A phenylalanine near the N-terminus is the most distinctive residue of this site on a carrier domain-containing protein from Oscillospiraceae. It sits in a loop that leads into a helix, with a lysine-bearing helix end and loop nearby. The binder is a nanobody. All structures and binding effects described here are computed estimates that experiments would have to confirm.

Target sequence: MIFKINYEKVIINTLKEIASDKNINKDTIILKDIYIDSMGWLQFLIKLEKKLKCTFEPDFLAKGKYETVEDLINGIKNYVNSK

Starting nanobody: QVQLVESGGGLVQAGGSLRLSCAASGSDDYIETVGWYRQAPGKQRELVAVIDIFGSTVYADSVEGRSTISSDNAKNTVYLQLSSLKPEDTAVYYCNAKADEEGPSDILYDYWGQGTQVTVSS

Here is the predicted structure of the unmutated complex.
Amino acid sequence: MIFKINYEKVIINTLKEIASDKNINKDTIILKDIYIDSMGWLQFLIKLEKKLKCTFEPDFLAKGKYETVEDLINGIKNYVNSK
Amino acid sequence: QVQLVESGGGLVQAGGSLRLSCAASGSDDYIETVGWYRQAPGKQRELVAVIDIFGSTVYADSVEGRSTISSDNAKNTVYLQLSSLKPEDTAVYYCNAKADEEGPSDILYDYWGQGTQVTVSS
Repeated sequence: MIFKINYEKVIINTLKEIASDKNINKDTIILKDIYIDSMGWLQFLIKLEKKLKCTFEPDFLAKGKYETVEDLINGIKNYVNSK
Repeated sequence: QVQLVESGGGLVQAGGSLRLSCAASGSDDYIETVGWYRQAPGKQRELVAVIDIFGSTVYADSVEGRSTISSDNAKNTVYLQLSSLKPEDTAVYYCNAKADEEGPSDILYDYWGQGTQVTVSS
């Protein structure tokens, strides 16, 4: 395919924007090292919907088991590709 | 590395049509946009049309209404359909891809094809 989405770039940059934390990478442990409240996680999903031109169910994050940022990247990638 | 090969140029009479093709090959780079540019003798290279990963398009005023850019992901190819051609459309047409490498890099690289000549006779 000539066009493909760089999910790692999109998701990590969006997390850095919301958390105001430039040190986030794919190995970052979400519950331990990322300081985003419930409103921030909603803003994260809203930003991703615009960047990826998709929609997420409101409970997407709550239903997933995402320990690291890499787990979240893979979860989002799989969700977007399943639609 | 992205490699781009243009084809479909040639000699055509004014009022005619051509479809230019840009076939992409190469590494695991993430292509964000593909564009067509043209350069007439003695002039600067100018934008003709650009298409992005979501299918959004931008056209130069000089070709709006007379051109269509599209992609065929299965063939790794972007097309520029030119119609109602005028002698002023005579130029070398170049394909451009803007791509990044793996990971969250902010650096975009430009890749260019060798160009294909379009000549419109009156």

Numbering runs sequentially along each chain, with no antibody scheme. In the starting model, the target's F3 is surrounded by the binder's I31 and V34 in CDR1, I53 in CDR2, and S71 and V78 in the framework. The binder's E32 and D100 form salt bridges with the target's K9, and its F54 rests against the target's L52 and K53. Mutations are always in the binder, and each variant is made from, and compared with, the best design so far.

S56D+D100S comes out ahead in the prediction. In CDR2, S56 only grazes the target's K53, whereas D56 forms a salt bridge with it. In CDR3, position 100 trades its salt bridge to the target's K9 for a hydrogen bond to N6, and the binder's I31 also picks up the target's I2. Either mutation could account for the gain. Both are carried forward.

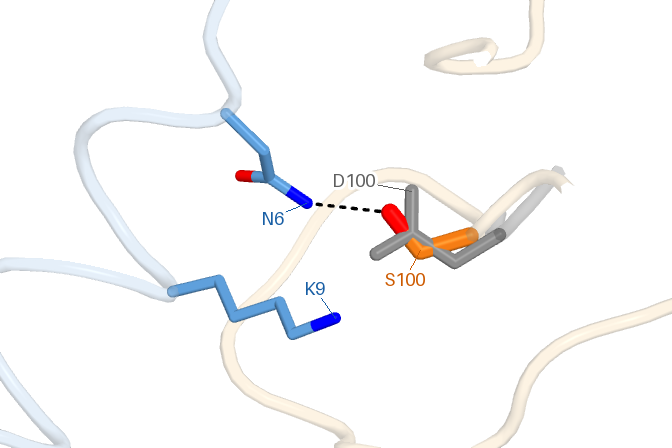
D100S near the target's N6 and K9, with the old side chain in gray, the new one in orange and target residues in blue. Throughout, dashed lines are the polar contacts of just the one model drawn; some don't hold up in repeat predictions, and the text doesn't count them.

I53L+D56S leaves predicted binding about the same. In CDR2, L53 keeps the packing against the target's F3 and I5 but lets go of K4, while the return to serine removes the salt bridge with K53. That bridge may be worth little, or the leucine may offset its loss. Neither mutation is kept.

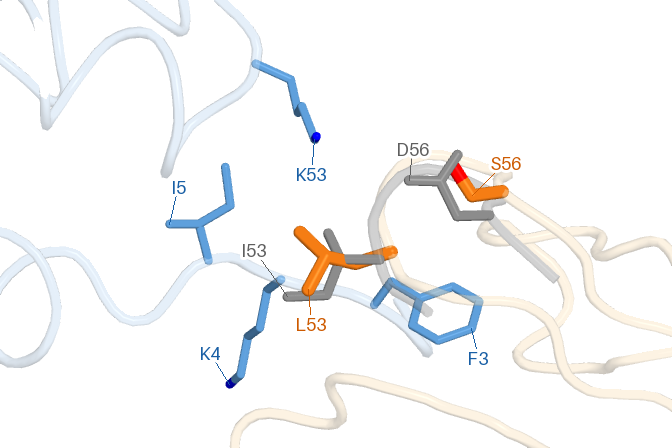
I53L and D56S with the target's F3, K4, I5 and K53.

E32Y+D106E is strongly disfavored by the calculation. Tyrosine in CDR1 cannot replace the glutamate's salt bridge with the target's K9, and it only brushes F3, K4 and N6. In CDR3, position 106 loses its hydrogen bond to the target's N13, and S100 loses its own to N6. Losing the charge opposite K9 is a plausible cause, though this pair alone cannot establish it. The variant is dropped.

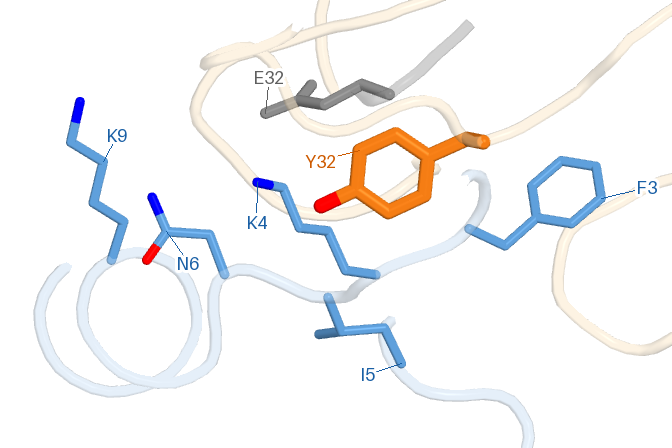
E32Y with the target's F3, K4, I5, N6 and K9.

I51L+D106G is predicted to diminish binding. L51 in CDR2 packs against the target's F3 more closely than the isoleucine does, but the framework's N73 loses both its packing on F3 and its hydrogen bond to that residue's backbone. Glycine at 106 has no side chain to offer the target's N13 and merely skims K9. Either loss could matter, and both mutations are set aside.

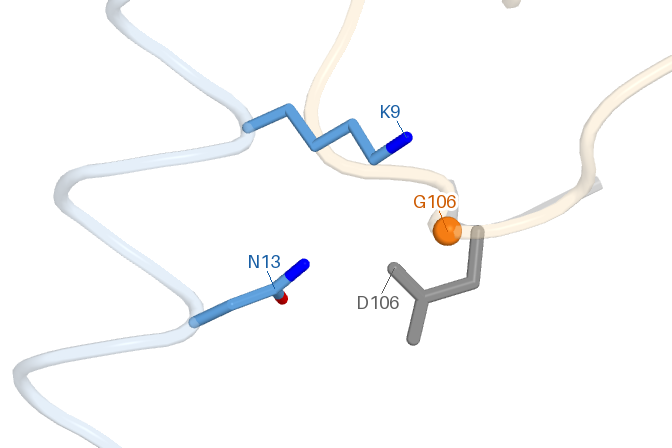
D106G with the target's K9 and N13.

L108P comes out behind in the prediction and is not kept. This CDR3 leucine makes only glancing contact with the target's K9, and the proline makes no lasting contact. So small a difference hardly explains the result. Proline restricts the backbone and removes an amide hydrogen, so it may disturb the shape of the loop.

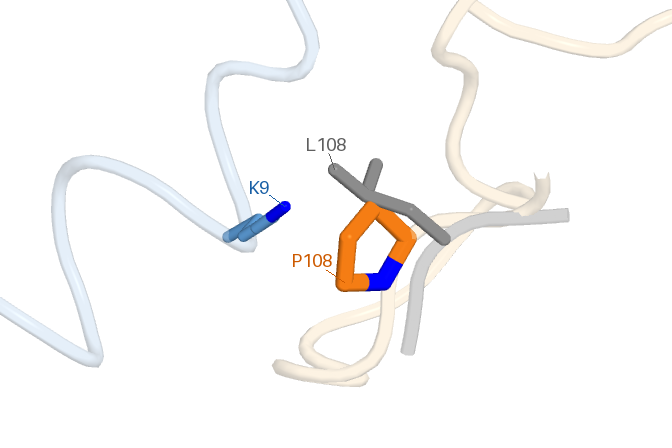
L108P beside the target's K9.

Y30N is disfavored by the calculation. The CDR1 tyrosine lies across the target's K4, I5 and N6, while the smaller asparagine no longer reaches I5. The binder's N73 also loses its hold on the target's F3, and a new salt bridge from E102 to the target's K4 does not make up the difference. A broad ring seems better suited to covering this stretch of loop, and Y30 stays.

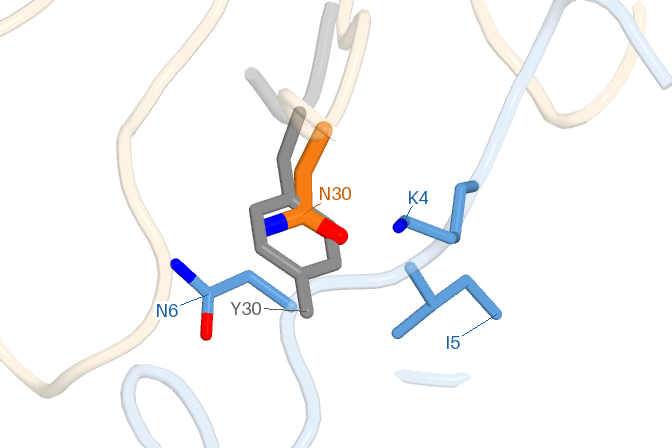
Y30N with the target's K4, I5 and N6.

T33Y+E101L makes no real difference to the prediction. Position 33 in CDR1 is at the fringe of the target's F3 with either side chain. Position 101 in CDR3 hydrogen-bonds to the target's N6 through its backbone, which leucine does as well as glutamate. Neither side chain appears to contribute much directly, and the best design so far is unchanged.

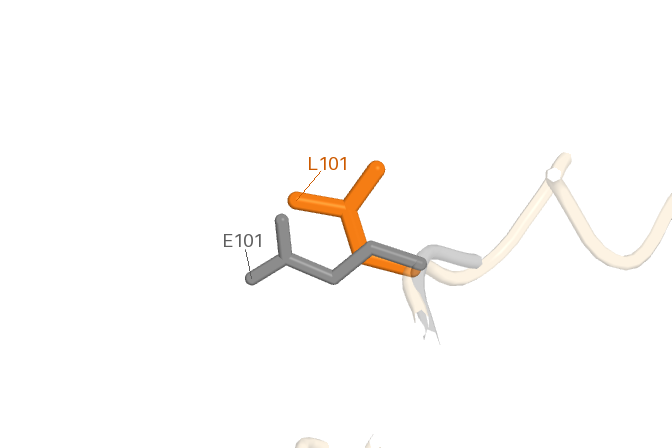
E101L, with no target residue close enough to be drawn.

P104G is neither favored nor disfavored by the calculation. The CDR3 proline packs against E8 and I12 on the target's helix, whereas glycine makes light contact with E8, K9, I12 and N13. The proline's packing therefore looks dispensable, at least when the replacement is small enough to lie close to the helix. P104 is retained.

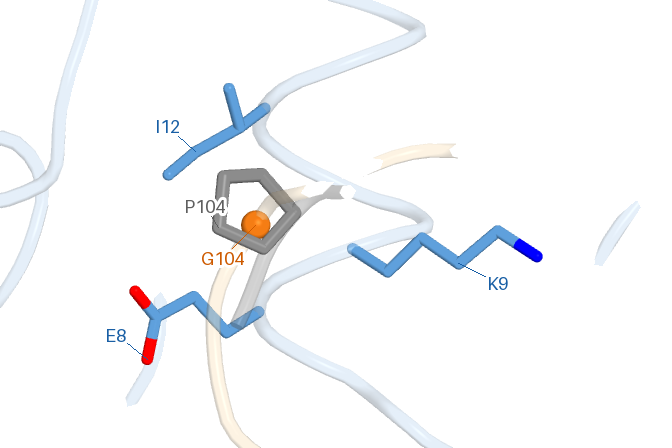
P104G with the target's E8, K9 and I12.

E32W is predicted to diminish binding sharply and is discarded. The glutamate pairs with the target's K9, but with tryptophan the nanobody cannot be placed reliably on the target, so there are no new contacts to interpret. Together with the E32Y variant, this suggests that position 32 needs its negative charge, has no room for a large ring, or both.

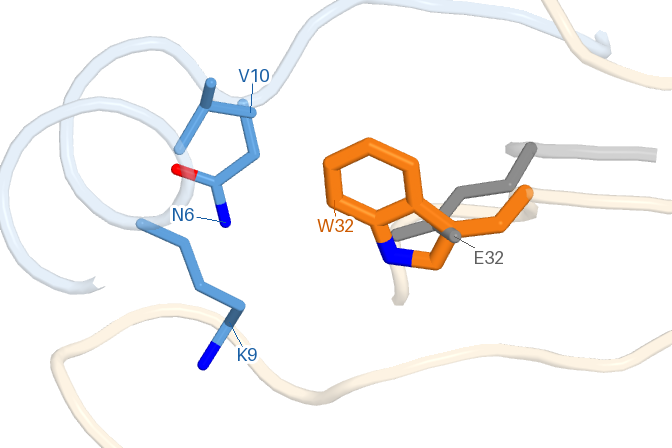
E32W with the target's N6, K9 and V10.

F54R falls far behind in the prediction. The CDR2 phenylalanine packs against the target's K51, L52 and K53, and the arginine variant yields no trustworthy binding geometry. Lysines have long nonpolar stems that a ring can lie against, but their tips are positive. Arginine probably gives up that packing while bringing like charges together. F54 stays.

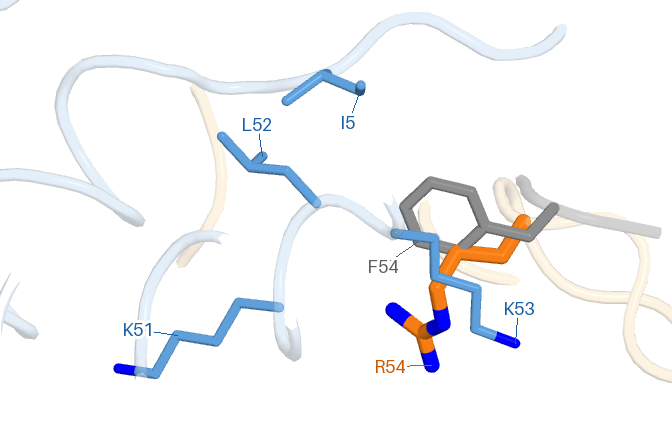
F54R laid onto the earlier design's pose, with the target's I5, K51, L52 and K53.

D106E is predicted to boost binding and joins the best design so far. The aspartate hydrogen-bonds to the target's N13, while the glutamate, one methylene longer, packs against both K9 and N13. The extra reach may let CDR3 settle better along the helix. Because this mutation helps alone, the large loss with E32Y+D106E most likely traces to the tyrosine.

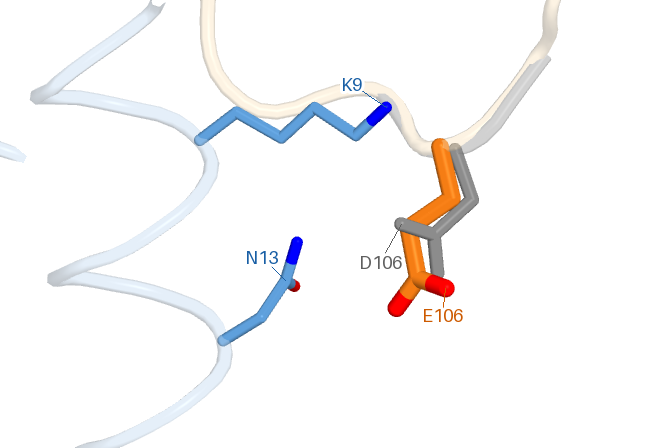
D106E with the target's K9 and N13.

I31V+P104R comes out well behind in the prediction. V31 in CDR1 preserves the packing on the target's I2 and F3, but R104 loses the proline's packing on E8 and I12 and its backbone hydrogen bond to N13. The effects spread through CDR3: E101 and G103 lose their backbone hydrogen bonds to the target's N6, and E106 leaves N13, although S105 now meets K9. This pattern points toward the bulky arginine, without clearing the valine. Neither is kept.

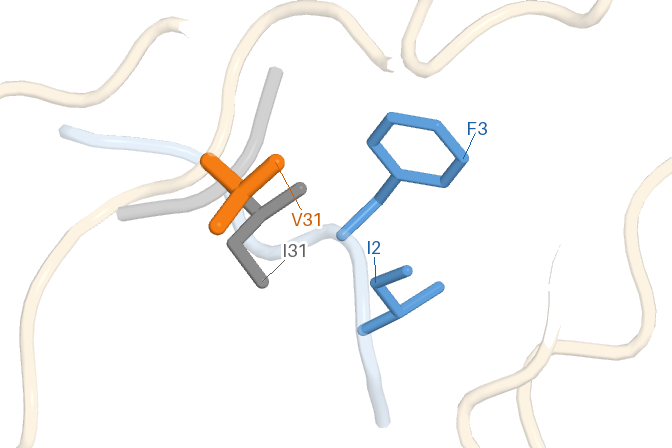
I31V with the target's I2 and F3.

F54L is disfavored by the calculation, though less heavily than F54R. In the best design so far, the phenylalanine spans the target's I5, L52 and K53, while leucine reaches only K53. Hydrophobicity alone appears insufficient here, and the broad, flat ring probably matters for bridging the two parts of the site. F54 is again retained.

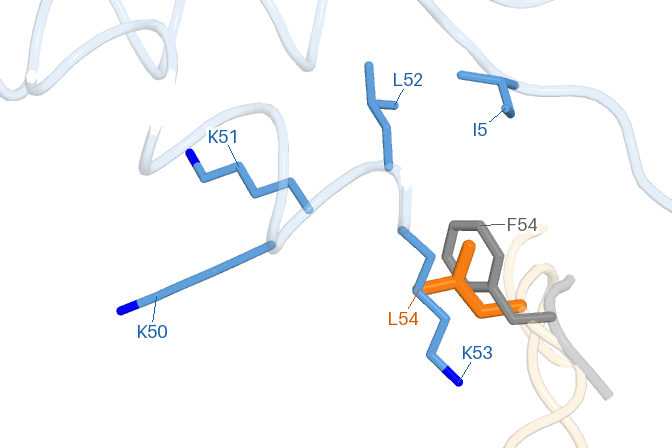
F54L with the target's I5, K50, K51, L52 and K53.

With I51V+I53Y, predicted binding holds roughly steady. Both CDR2 positions keep their partners on the target: V51 packs against F3, and Y53 against F3 and I5. This side of the pocket around F3 seems to accept nonpolar or aromatic side chains of different sizes, although the smaller and larger residues may be compensating for each other. The pair is not carried forward.

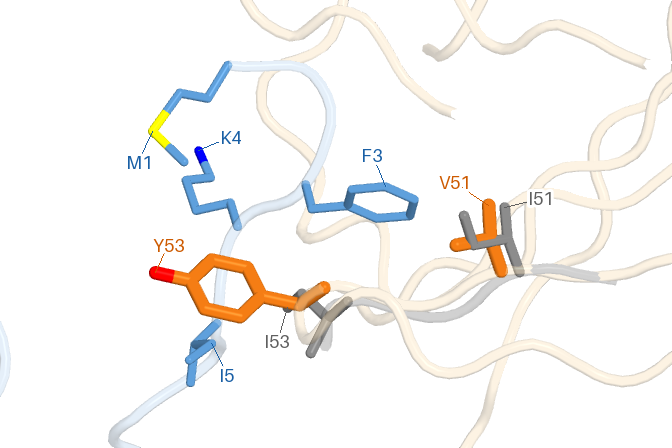
I53Y and I51V with the target's M1, F3, K4 and I5.

I53L+E101Q is favored by the calculation and becomes the best design so far. L53 stays on the target's F3 but gives up I5, and Q101 keeps the backbone hydrogen bond to N6, so the contacts do not explain the gain. Removing a negative charge from an acidic CDR3 near the target's E8 might help, yet E101L also removes it and brings no gain when paired with T33Y. I53L likewise brings none alongside D56S, so the credit cannot be assigned.

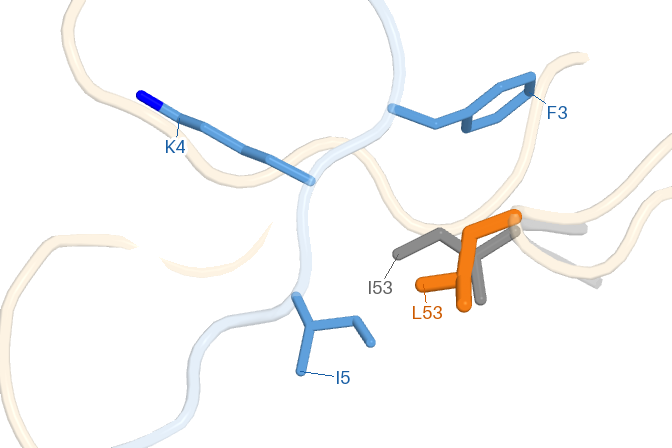
I53L with the target's F3, K4 and I5.

F54D+P104Y is predicted to diminish binding greatly. D54 loses the ring's packing on the target's L52 and K53 and forms no salt bridge in exchange, and the neighboring D56 loses its bridge to K53. Y104 has none of the proline's contacts with the target's E8, I12 and N13. The binder's I31 and V78 also slip off I2 and F3, respectively, and new contacts from N73 and S105 do not compensate. Both mutations could contribute, and the variant is dropped.

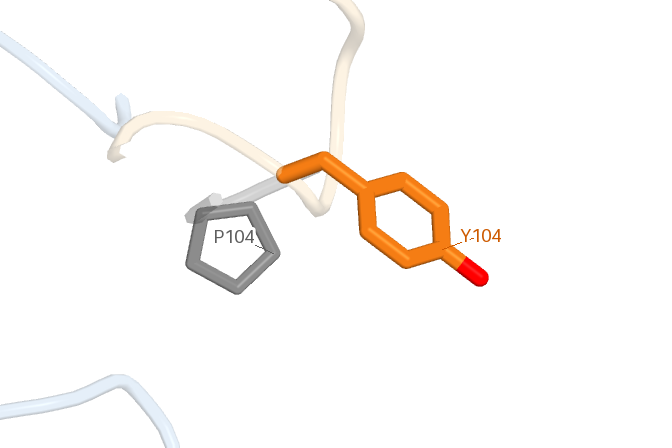
P104Y, with the old binder laid onto the new pose and no target residue close enough to be drawn.

The best design overall carries I53L+S56D+D100S+E101Q+D106E. It comes out far ahead of the starting nanobody in the prediction, and its modelled interface is moderately confident.

Final nanobody: QVQLVESGGGLVQAGGSLRLSCAASGSDDYIETVGWYRQAPGKQRELVAVIDLFGDTVYADSVEGRSTISSDNAKNTVYLQLSSLKPEDTAVYYCNAKASQEGPSEILYDYWGQGTQVTVSS

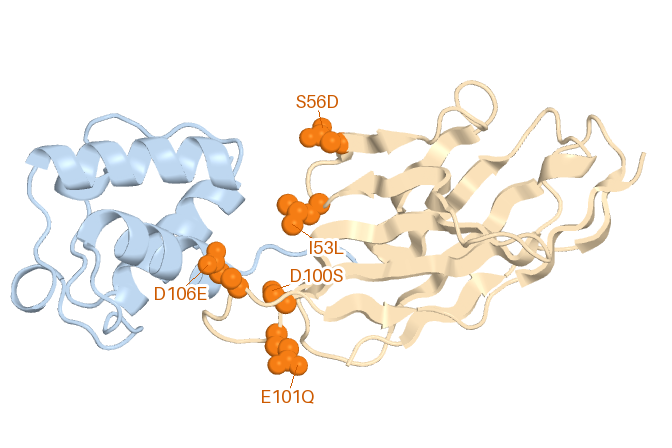
The whole final complex, with the target in pale blue, the binder in pale orange and the side chains that differ from the start as orange spheres.

The predictions favor a binder that encloses the target's I2 and F3 in nonpolar side chains, here A24, I31, V34, L53, V78 and I51, with some latitude at 51 and 53. The framework's N73 and N76 add hydrogen bonds to the backbone of the target's first residues. Aromatic rings are preferred at binder position 30, across the target's K4 to N6, and at 54, against L52 and K53. Glutamate at 32, opposite the target's K9, is among the clearest preferences, while the value of D56's salt bridge to K53 is less certain.

Along the target's helix, the calculation favors a CDR3 that lies close, with S100 and the backbones of 101 and 103 hydrogen-bonding to N6, a compact residue at 104, and glutamate at 106 against N13. It argues against a large ring at 32, a charged or smaller residue at 54, asparagine at 30 and proline at 108. Bulky residues at 104 are also best avoided, although that evidence comes only from paired mutations.